The target is a bacterial plastid lipid-associated protein/fibrillin conserved domain-containing protein, or possibly one domain of it: MIDSKKALLLEMITGKNRGLLATPGDKAAILSALTQLEEFNPNPRPLEVPQLLEGNWRLLYTSSDELLGIGRFPLLELGQIYQCIRVADRKVYNIAEVQSLPLLEGLVSVAAEFEPVSEKRVNVKFNRFIIGSQRFIGYQSPNSLISDIEKGKKFIAIDFSLQARDQKGWLDITYLDEDLRIGRGNVGSVFVLTKVI

The starting binder is a 118-residue nanobody: QVQLQESGGGLVQAGGSLRLSCAASGSTSNIVMTGWYRQAPGKEREFVAAIFQNGRTLYADSVKGRFTISRDNAKNTVYLQMNSLKPEDTAVYYCAVGAVDPFILSYWGQGTQVTVSS

The predicted pose of the binder on its target:
């Protein structure tokens, strides 16, 4: 039952470029499929299973046109988008890889702390913003970037602290298993992510 | 949840000046960057200038020394002062912001026309 619903969801989002190529009908069908999968959530208290939540998550699909709108900037194509969770430290790292012609690779990253406020909801306080070239940042992988951030590395980039009082968000974790996570944010945006490395 | 209203476009003689405004409303506390982009007919949209939350600015080479980007935080408004305008500056100018929630989200304005006559 869960396996067939997961397979259907993943098939529906395949080829849609995280949602960039999804028609309104595609988006409605995907929302219906993920809603059905959420009813069979094996971990309805995701914050009580930190071993499943921990790790690097790659975005497979979002309904957020604003997140996907990064690709509307001139000469930029949106690469992989990661949300990396470090549960013991209560930290999350959002990482977007960006590709530009003729071979310039960029990176946008936001570091944050999170605080559980219910069995499935976290509040998020953003505390650092980084944008620059992958080469000058020394970006090799999400893990290497996170390690550099935690060691206090100063990047050759636009790199500054965010004021925590003014930089808040929240997210509900509405599905979690060994390799798939669904989240819902304010205004009804949905996010489907897979665990990597 | 960020709405952008551009203003200040119009027709101007070569050598003249205009100031564009981009007023942001809605969930503006998470804005980390604001930029101006332009698109002339038959051309690709190109970067003009950006200002980041920490005050750092970037400019395209074609506008350095002529254009100045600035911000009034009290009004949630970013300005583009355009001096020494040339006919090749003729374009639709778009305001765009990057905001965090929880990913980096982008919002775009509808554009304002700038026409520089010779």
């Amino acid at each position: 039952m869960i396996d067939s619903k997961k397979a259907l969801l993943l098939e529906m989002i395949t080829g849609k470029n995280r949602g960039l190529l999804a028609t309104p009908g595609d988006k409605a069908a995907i929302l219906s499929a993920l809603t059905q999968l959420e009813e069979f959530n094996p971990n309805p208290r995701p914050l009580e299973v930190p071993q499943l939540l921990e790790g690097n998550w790659r975005l497979l699909y979002t309904s957020s046109d604003e997140l996907l709108g990064i690709g509307r900037f001139p000469l930029l194509e949106l690469g992989q988008i990661y949300q990396c969770i470090r549960v013991a430290d209560r930290k999350v790292y959002n990482i977007a890889e960006v590709q530009s012609l003729p071979l310039l690779e960029g990176l946008v990253s936001v570091a944050a702390e999170f605080e559980p406020v219910s069995e499935k909801r976290v509040n998020v306080k953003f505390n650092r913003f980084i944008i620059g070239s992958q080469r000058f940042i020394g970006y090799q992988s999400p893990n290497s970037l996170i390690s550099d951030i935690e060691k206090g590395k100063k990047f050759i980039a636009i790199d500054f602290s965010l004021q925590a009082r003014d930089q808040k968000g929240w997210l509900d974790i509405t599905y979690l298993d060994e390799d798939l996570r669904i989240g819902r944010g304010n205004v009804g945006s949905v996010f489907v992510l897979t665990k990597v490395i | 949840q960020v709405q952008l209203q551009e203003s200040g476009g119009g027709l101007v003689q070569a050598g003249g000046s205009l100031r564009l405004s981009c007023a942001a409303s809605g969930s503006t506390s998470n804005i980390v960057m604001t930029g101006w982009y332009r698109q002339a007919p038959g051309k690709e949209r190109e970067f003009v200038a950006a200002i980041f939350q920490n005050g750092r600015t970037l400019y395209a080479d074609s506008v350095k020394g002529r254009f100045t980007i600035s911000r009034d935080n009290a009004k949630n408004t970013v300005y583009l002062q355009m001096n020494s305008l040339k006919p090749e500056d003729t374009a639709v100018y778009y305001c765009a912001v990057g905001a965090v929630d929880p990913f980096i989200l982008s919002y775009w304005g509808q554009g304002t026309q700038v026409t520089v006559s010779s």

The site is largely hydrophobic, combining a helical stretch of the target (Glu66 to Ile70), neighbouring Phe73 and several strands. The nanobody's CDR3 loop contacts both helix and strands, while CDR2 covers target Phe129, Ile131, Ile158 and Phe160. Numbering is sequential along each chain and follows no antibody scheme.

All structures and binding effects are computed estimates that await experimental confirmation. Each candidate is made from the working design, the best so far, and its substitutions are carried forward only where stated.

The first candidate is Met33Pro + Arg56Ile + Leu105Phe. Binder Met33 has no steady contact, Arg56 touches target Ile158, and Leu105 lies against target Glu66 and Leu67. If the binder is given these substitutions, it is predicted to bind much worse. No reliable binding orientation emerges, so contacts cannot explain the loss, although proline may distort CDR1.

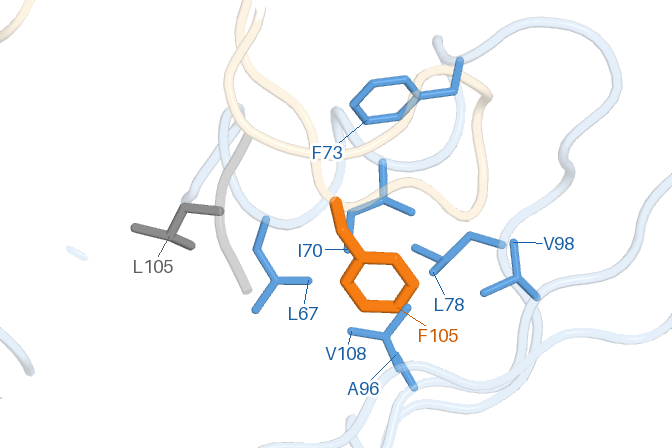
Leu105Phe is overlaid on the working design's pose near target Leu67, Ile70 and Phe73, with the old side chain gray, the new one orange and target residues blue. Throughout, dashed lines are the polar contacts of just the one model drawn; only those that persist from model to model count as bonds in the text.

The next candidate is Gln53Leu + Ser106Ala. In CDR2, Gln53 rests on target Phe160. In CDR3, Ser106 touches target Phe73 and hydrogen-bonds to the target backbone at Glu66, Gly69 and Ile70. Against the working design, this pair wins on predicted binding. Leu53 stays on Phe160, while Ala106 keeps a backbone-to-backbone bond with Glu66 and packs against Gly69 and Ile70. Nonpolar groups may suit one or both surfaces well enough to offset the lost hydroxyl. Both substitutions are carried forward.

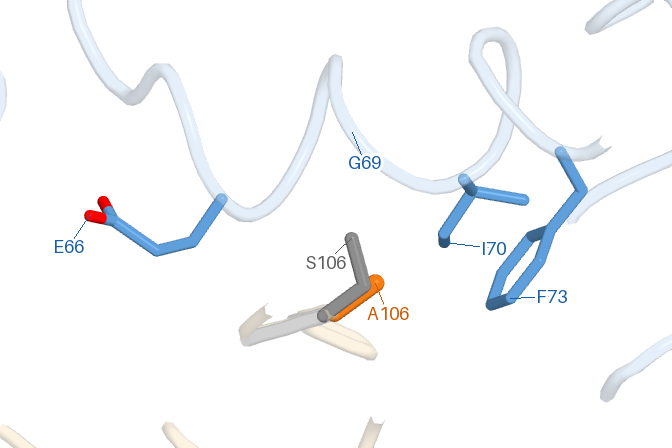
Ser106Ala is shown beside target Glu66, Gly69, Ile70 and Phe73.

Ser29His + Val100Tyr replaces a CDR1 serine hydrogen-bonded to target Asp166 and Gln167, and a CDR3 valine touching target Val110, Phe126 and Gln167. Modelled in complex with the target, this variant is seemingly a weaker binder. Tyr100 reaches target Phe129 and Leu162, but His29 loses the hydrogen bonds and only grazes the surface. The lost bonds, the tyrosine's bulk or both may outweigh the added packing.

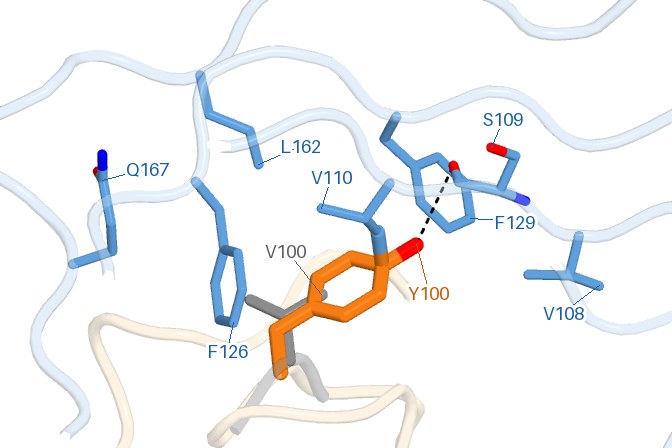
Val100Tyr is shown among target Val110, Phe126, Phe129 and Leu162.

Leu53Phe + Val100Thr + Phe103Ser alters the binder's contacts with target Phe160 and Val110, along with the CDR3 ring that sits among target Leu67, Ile81, Gln83 and Phe191. For this variant, predicted affinity is much lower than that of the working design. The complex cannot be placed with confidence. Serine probably leaves the ring's mostly nonpolar pocket unfilled, though the other substitutions may contribute.

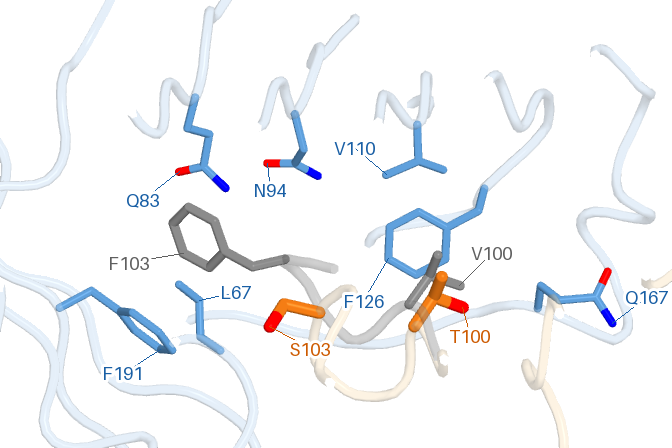
Phe103Ser and Val100Thr are overlaid on the working design's pose near target Leu67, Val110, Phe126 and Phe191.

Val100Thr + Ile104Leu changes two CDR3 residues on the target's strands: Val100 meets target Val110, Phe126 and Gln167, and Ile104 meets target Val108, Ser109 and Val110. Here the pair lowers predicted binding. Thr100 still touches Val110 and Phe126 and adds a hydrogen bond to Gln167, while Leu104 trades Ser109 and Val110 for target Phe129. A hydroxyl in nonpolar surroundings, or leucine's different branching, may cost more than the new bond returns.

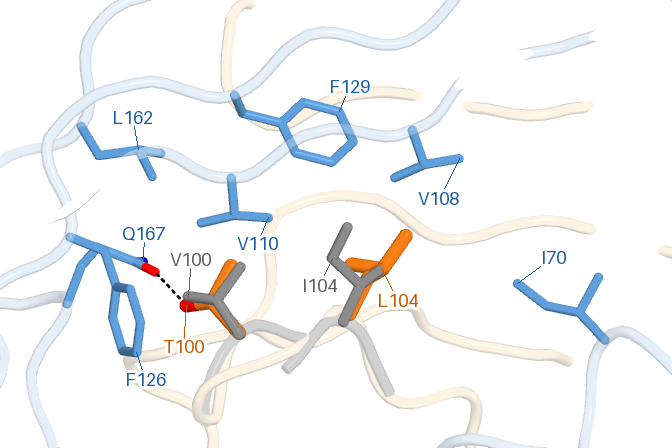
Ile104Leu and Val100Thr appear with target Val108, Val110, Phe126, Phe129 and Gln167.

Asn54Val + Ile104Val places valine at a CDR2 position touching target Phe160 and at the CDR3 position over target Val108 to Val110. If the binder is given this pair, it is expected to bind much worse. No dependable model of the complex results, leaving the cause unclear and the two effects unseparated.

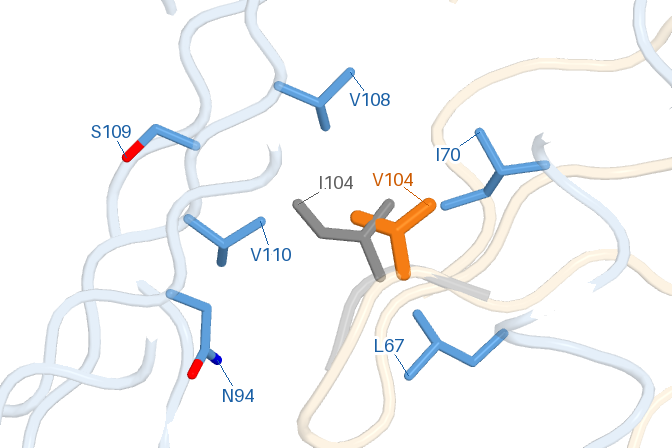
Ile104Val is shown near target Ile70, Val108, Ser109 and Val110.

In Leu53Val + Ala96Glu + Asp101Asn, the original leucine rests on target Phe160, the alanine grazes target Phe73, and the aspartate hydrogen-bonds to target Asn186. Against the working design, the candidate loses heavily on predicted binding. Val53 and Glu96 keep similar contacts, but Asn101 no longer makes the hydrogen bond. That loss is a plausible cause, as is the new charge beside an aromatic ring.

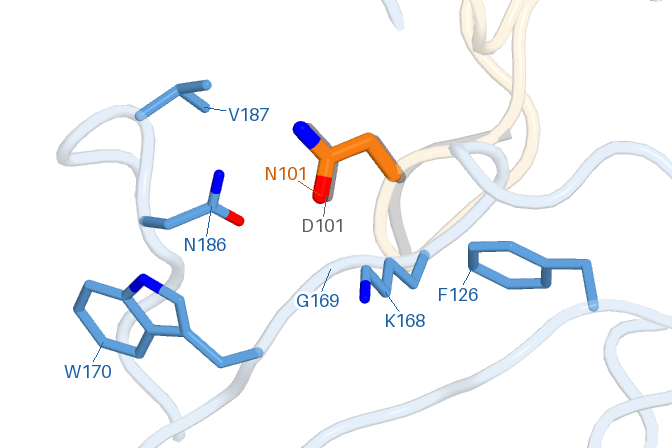
Asp101Asn is shown with target Phe126, Lys168, Gly169 and Asn186.

Thr34Ser + Gly98Leu + Ile104Val changes two binder residues without steady contacts, in CDR1 and CDR3, and the isoleucine over target Val108 to Val110. The modelled variant is seemingly a stronger binder. Ser34 remains off the interface, Leu98 reaches target Phe73, and Val104 contacts target Ile70, Val108 and Val110. Nearby, binder Pro102 and Phe103 gain contacts with target Phe126 and Asn94, respectively. Fuller nonpolar packing along CDR3 probably explains the gain, and Val104 is evidently acceptable in this combination. All three substitutions are carried forward.

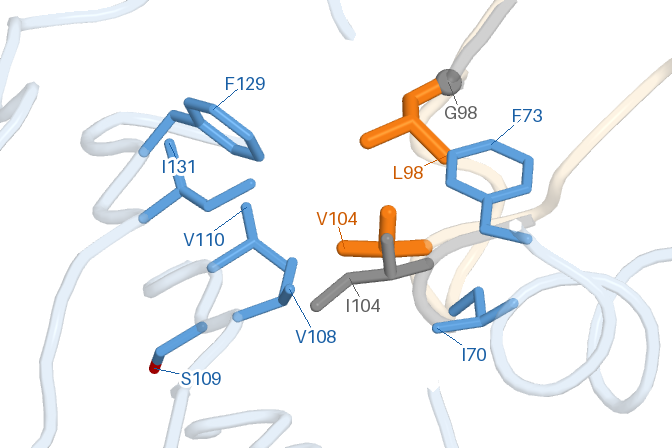
Ile104Val and Gly98Leu appear with target Ile70, Phe73, Val108 and Val110.

The next candidate is Met33Tyr + Phe52Val + Asn54Phe. Binder Met33 grazes target Phe73, Phe52 spans target Phe129, Ile131, Ile158 and Phe160, and Asn54 also touches Phe160. Predicted affinity is much lower than that of the working design. Tyr33 and Phe54 keep their predecessors' partners, but Val52 retains only Ile158, which binder Arg56 no longer touches. Valine is probably too small to cover this broad hydrophobic patch.

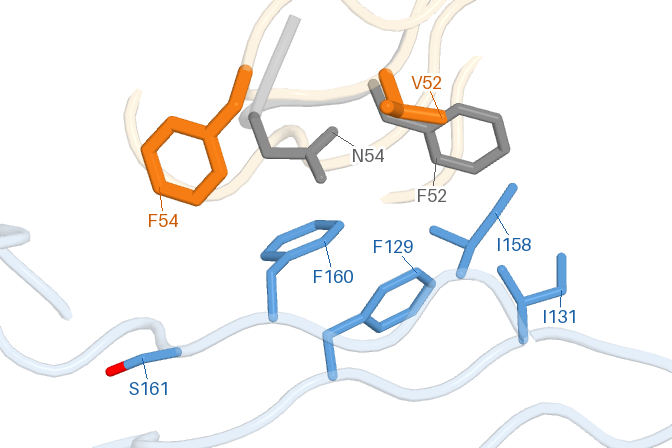
Phe52Val and Asn54Phe are shown beside target Phe129, Ile131, Ile158 and Phe160.

Asp101Asn + Val104Ser replaces the aspartate bonded to target Asn186 and the valine against target Ile70, Val108 and Val110. Here the substitutions lower computed binding. Both new residues make only glancing contact, and binder Leu98 and Pro102 come away from target Phe73 and Phe126. Losing a hydrogen bond and a nonpolar contact together may loosen the loop.

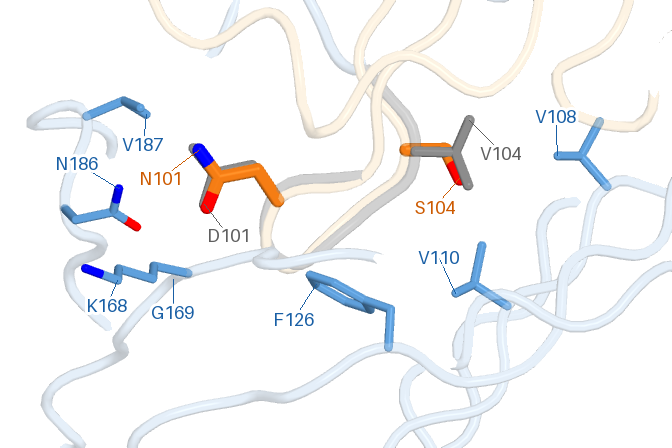
Val104Ser and Asp101Asn appear with target Val108, Val110, Phe126 and Asn186.

Phe52Tyr + Phe103Ile + Tyr107Ile alters three binder rings: Phe52 on the patch around target Phe160, Phe103 in its pocket, and Tyr107 against target Glu66. If the binder is given this set, it is predicted to bind much worse. Tyr52 and Ile107 keep the same partners, but Ile103 loses target Ile81 and Gln83, and CDR1 loses hydrogen bonds to target Gln167 and Lys168. Incomplete filling of the pocket is a likely cause, suggesting that hydrophobicity alone is insufficient there.

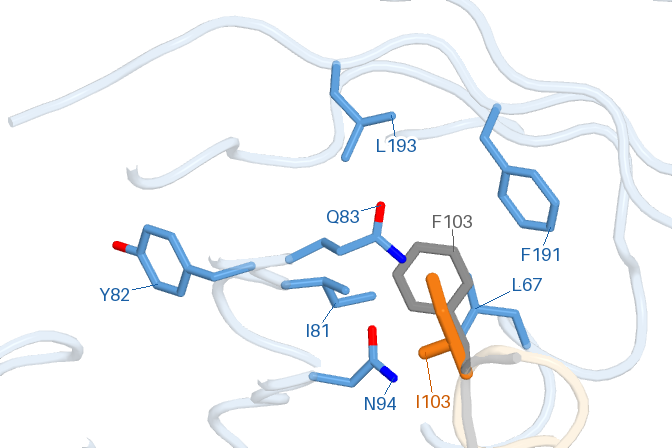
Phe103Ile is shown among target Leu67, Ile81, Gln83, Asn94 and Phe191.

Thr57Leu + Val100Pro changes a CDR2 residue with no steady contact and the valine on target Val110 and Phe126. Against the working design, the pair roughly ties on predicted binding. Leu57 stays off the interface and Pro100 keeps both partners, so a compact nonpolar ring can apparently stand in for valine. The working design is unchanged.

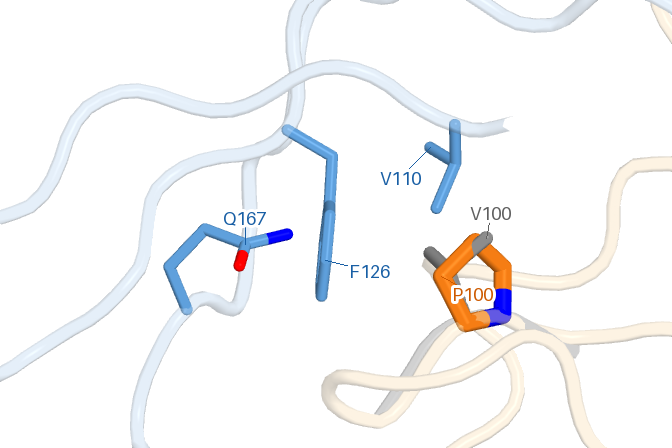
Val100Pro is shown beside target Val110, Phe126 and Gln167.

Leu98Ile + Leu105Glu + Tyr107Glu involves the target's helical stretch. Binder Leu98 touches target Phe73, Leu105 touches target Glu66 and Leu67, and Tyr107 also meets Glu66. Modelled with the target, the variant appears to be a much weaker binder. Ile98 stays on Phe73, but Glu105 loses Leu67 and Glu107 brings a negative charge close to Glu66. Repulsion and lost nonpolar packing probably both contribute.

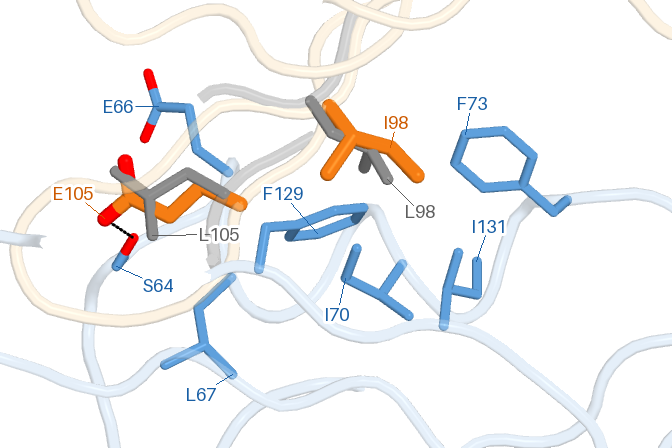
Leu105Glu and Leu98Ile appear with target Glu66, Leu67, Ile70 and Phe73.

Val100Asp + Phe103Leu replaces the valine on target Val110 and Phe126 and the ring enclosed by target Leu67, Ile81, Gln83, Asn94 and Phe191. Computed affinity is much lower than that of the working design. No trustworthy pose is obtained, but a charge on a nonpolar surface and a smaller pocket residue are both plausible liabilities.

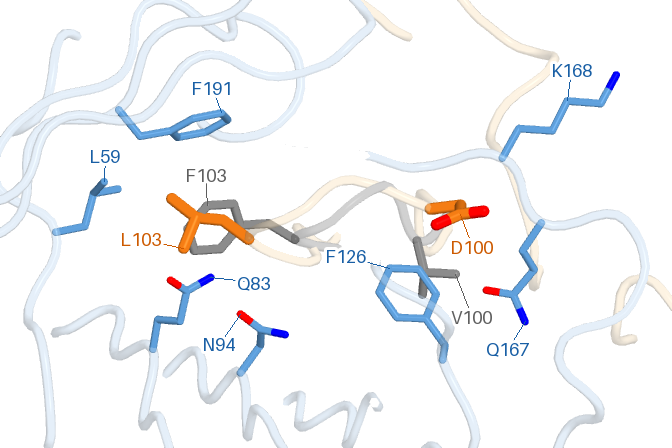
Phe103Leu and Val100Asp are shown near target Gln83, Asn94, Phe126 and Phe191.

Leu58Ile + Val100Asp + Phe103Ser changes the same two CDR3 residues and a CDR2 leucine touching target Ile158. Here the substitutions sharply lower predicted binding. The binder's placement is again uncertain. The two polar replacements in CDR3 seem likelier causes than the conservative change in CDR2.

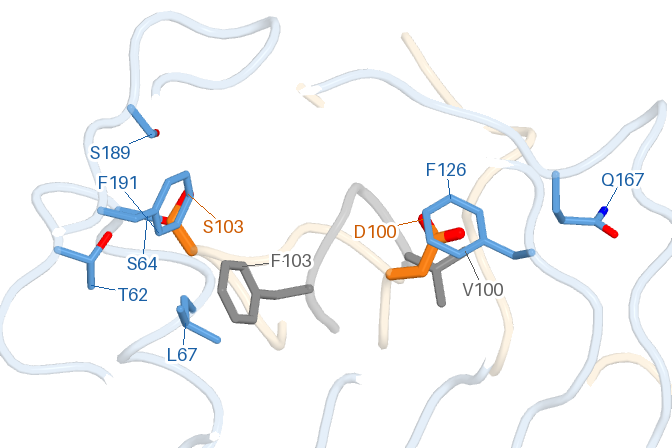
Phe103Ser and Val100Asp are overlaid on the working design's pose near target Leu67, Phe126, Gln167 and Phe191.

In Pro102Tyr + Val104Ala, the original proline touches target Phe126 and hydrogen-bonds through its backbone to target Asn94, while the valine meets target Ile70, Val108 and Val110. If the binder is given this pair, it is expected to bind worse. Tyr102 keeps the backbone bond but exchanges Phe126 for target Leu171, and Ala104 scarcely reaches its neighbours. Alanine may be too short, and removing proline may make the loop more flexible.

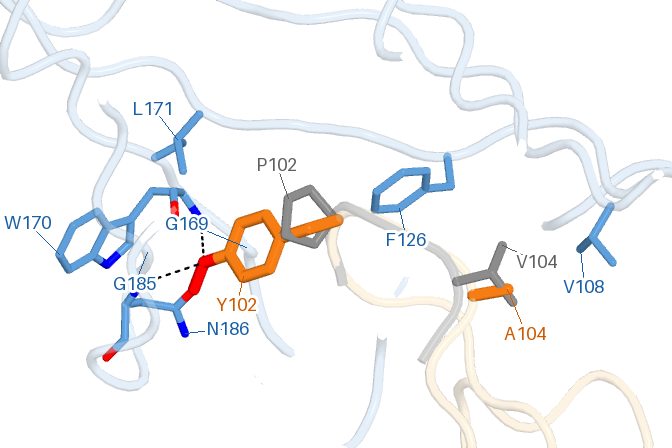
Pro102Tyr and Val104Ala appear with target Val108, Phe126, Leu171 and Asn186.

Phe103Thr + Ala106Trp replaces the binder's pocket ring and the alanine against target Gly69, Ile70 and Phe73. Against the working design, the pair loses by a wide margin on predicted binding. Thr103 retains only target Phe191, and Trp106 keeps the backbone bond to target Glu66 but packs only against Ile70. An underfilled pocket and extra bulk beside the helix may both disturb the fit.

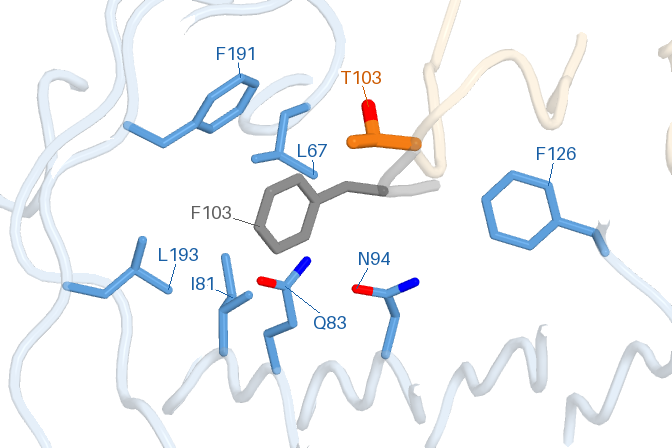
Phe103Thr is shown among target Leu67, Ile81, Gln83, Asn94 and Phe191.

The best design overall carries Thr34Ser + Gln53Leu + Gly98Leu + Ile104Val + Ser106Ala. Its interface is modelled with confidence, and it is predicted to bind much better than the starting nanobody. Its sequence is: QVQLQESGGGLVQAGGSLRLSCAASGSTSNIVMSGWYRQAPGKEREFVAAIFLNGRTLYADSVKGRFTISRDNAKNTVYLQMNSLKPEDTAVYYCAVLAVDPFVLAYWGQGTQVTVSS

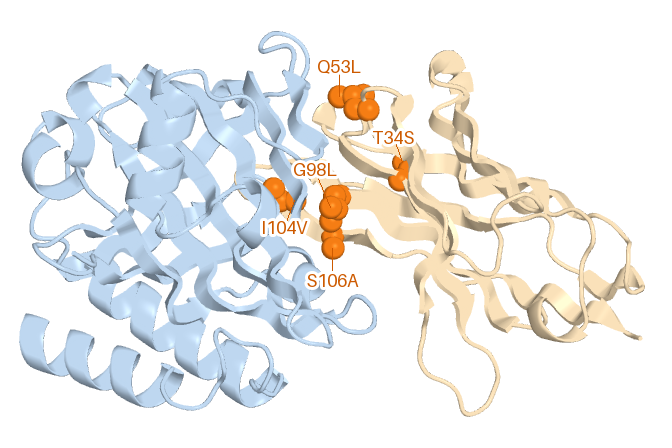
The whole final complex is shown with the target pale blue, the binder pale orange and the side chains that differ from the start as orange spheres.

The predictions favor a closely fitted, mostly nonpolar CDR3, although every candidate combines substitutions and preferences at single positions are therefore inferences. Binder Phe103 appears central, filling the pocket of target Leu67, Ile81, Gln83, Asn94 and Phe191, and every candidate that replaces it fares much worse. Around it, the favored binder residues are compact valine or proline at 100, proline at 102, valine at 104 and a small alanine at 106, whose backbone bonds to target Glu66. Leucines at 98 and 105 cover target Phe73 and Leu67. In CDR2, the predictions favor an aromatic ring at 52 across target Phe129, Ile131, Ile158 and Phe160, supported by Leu53. They also favor keeping the hydrogen bonds from binder Asp101 to target Asn186, and from binder Ser29 and Asn30 to target Asp166 through Lys168.

In the binder, the predictions argue against shrinking the rings at 52 and 103, polar or bulky residues at 100, very small residues at 104, a large residue at 106, and acidic residues at 105 and 107 beside target Glu66.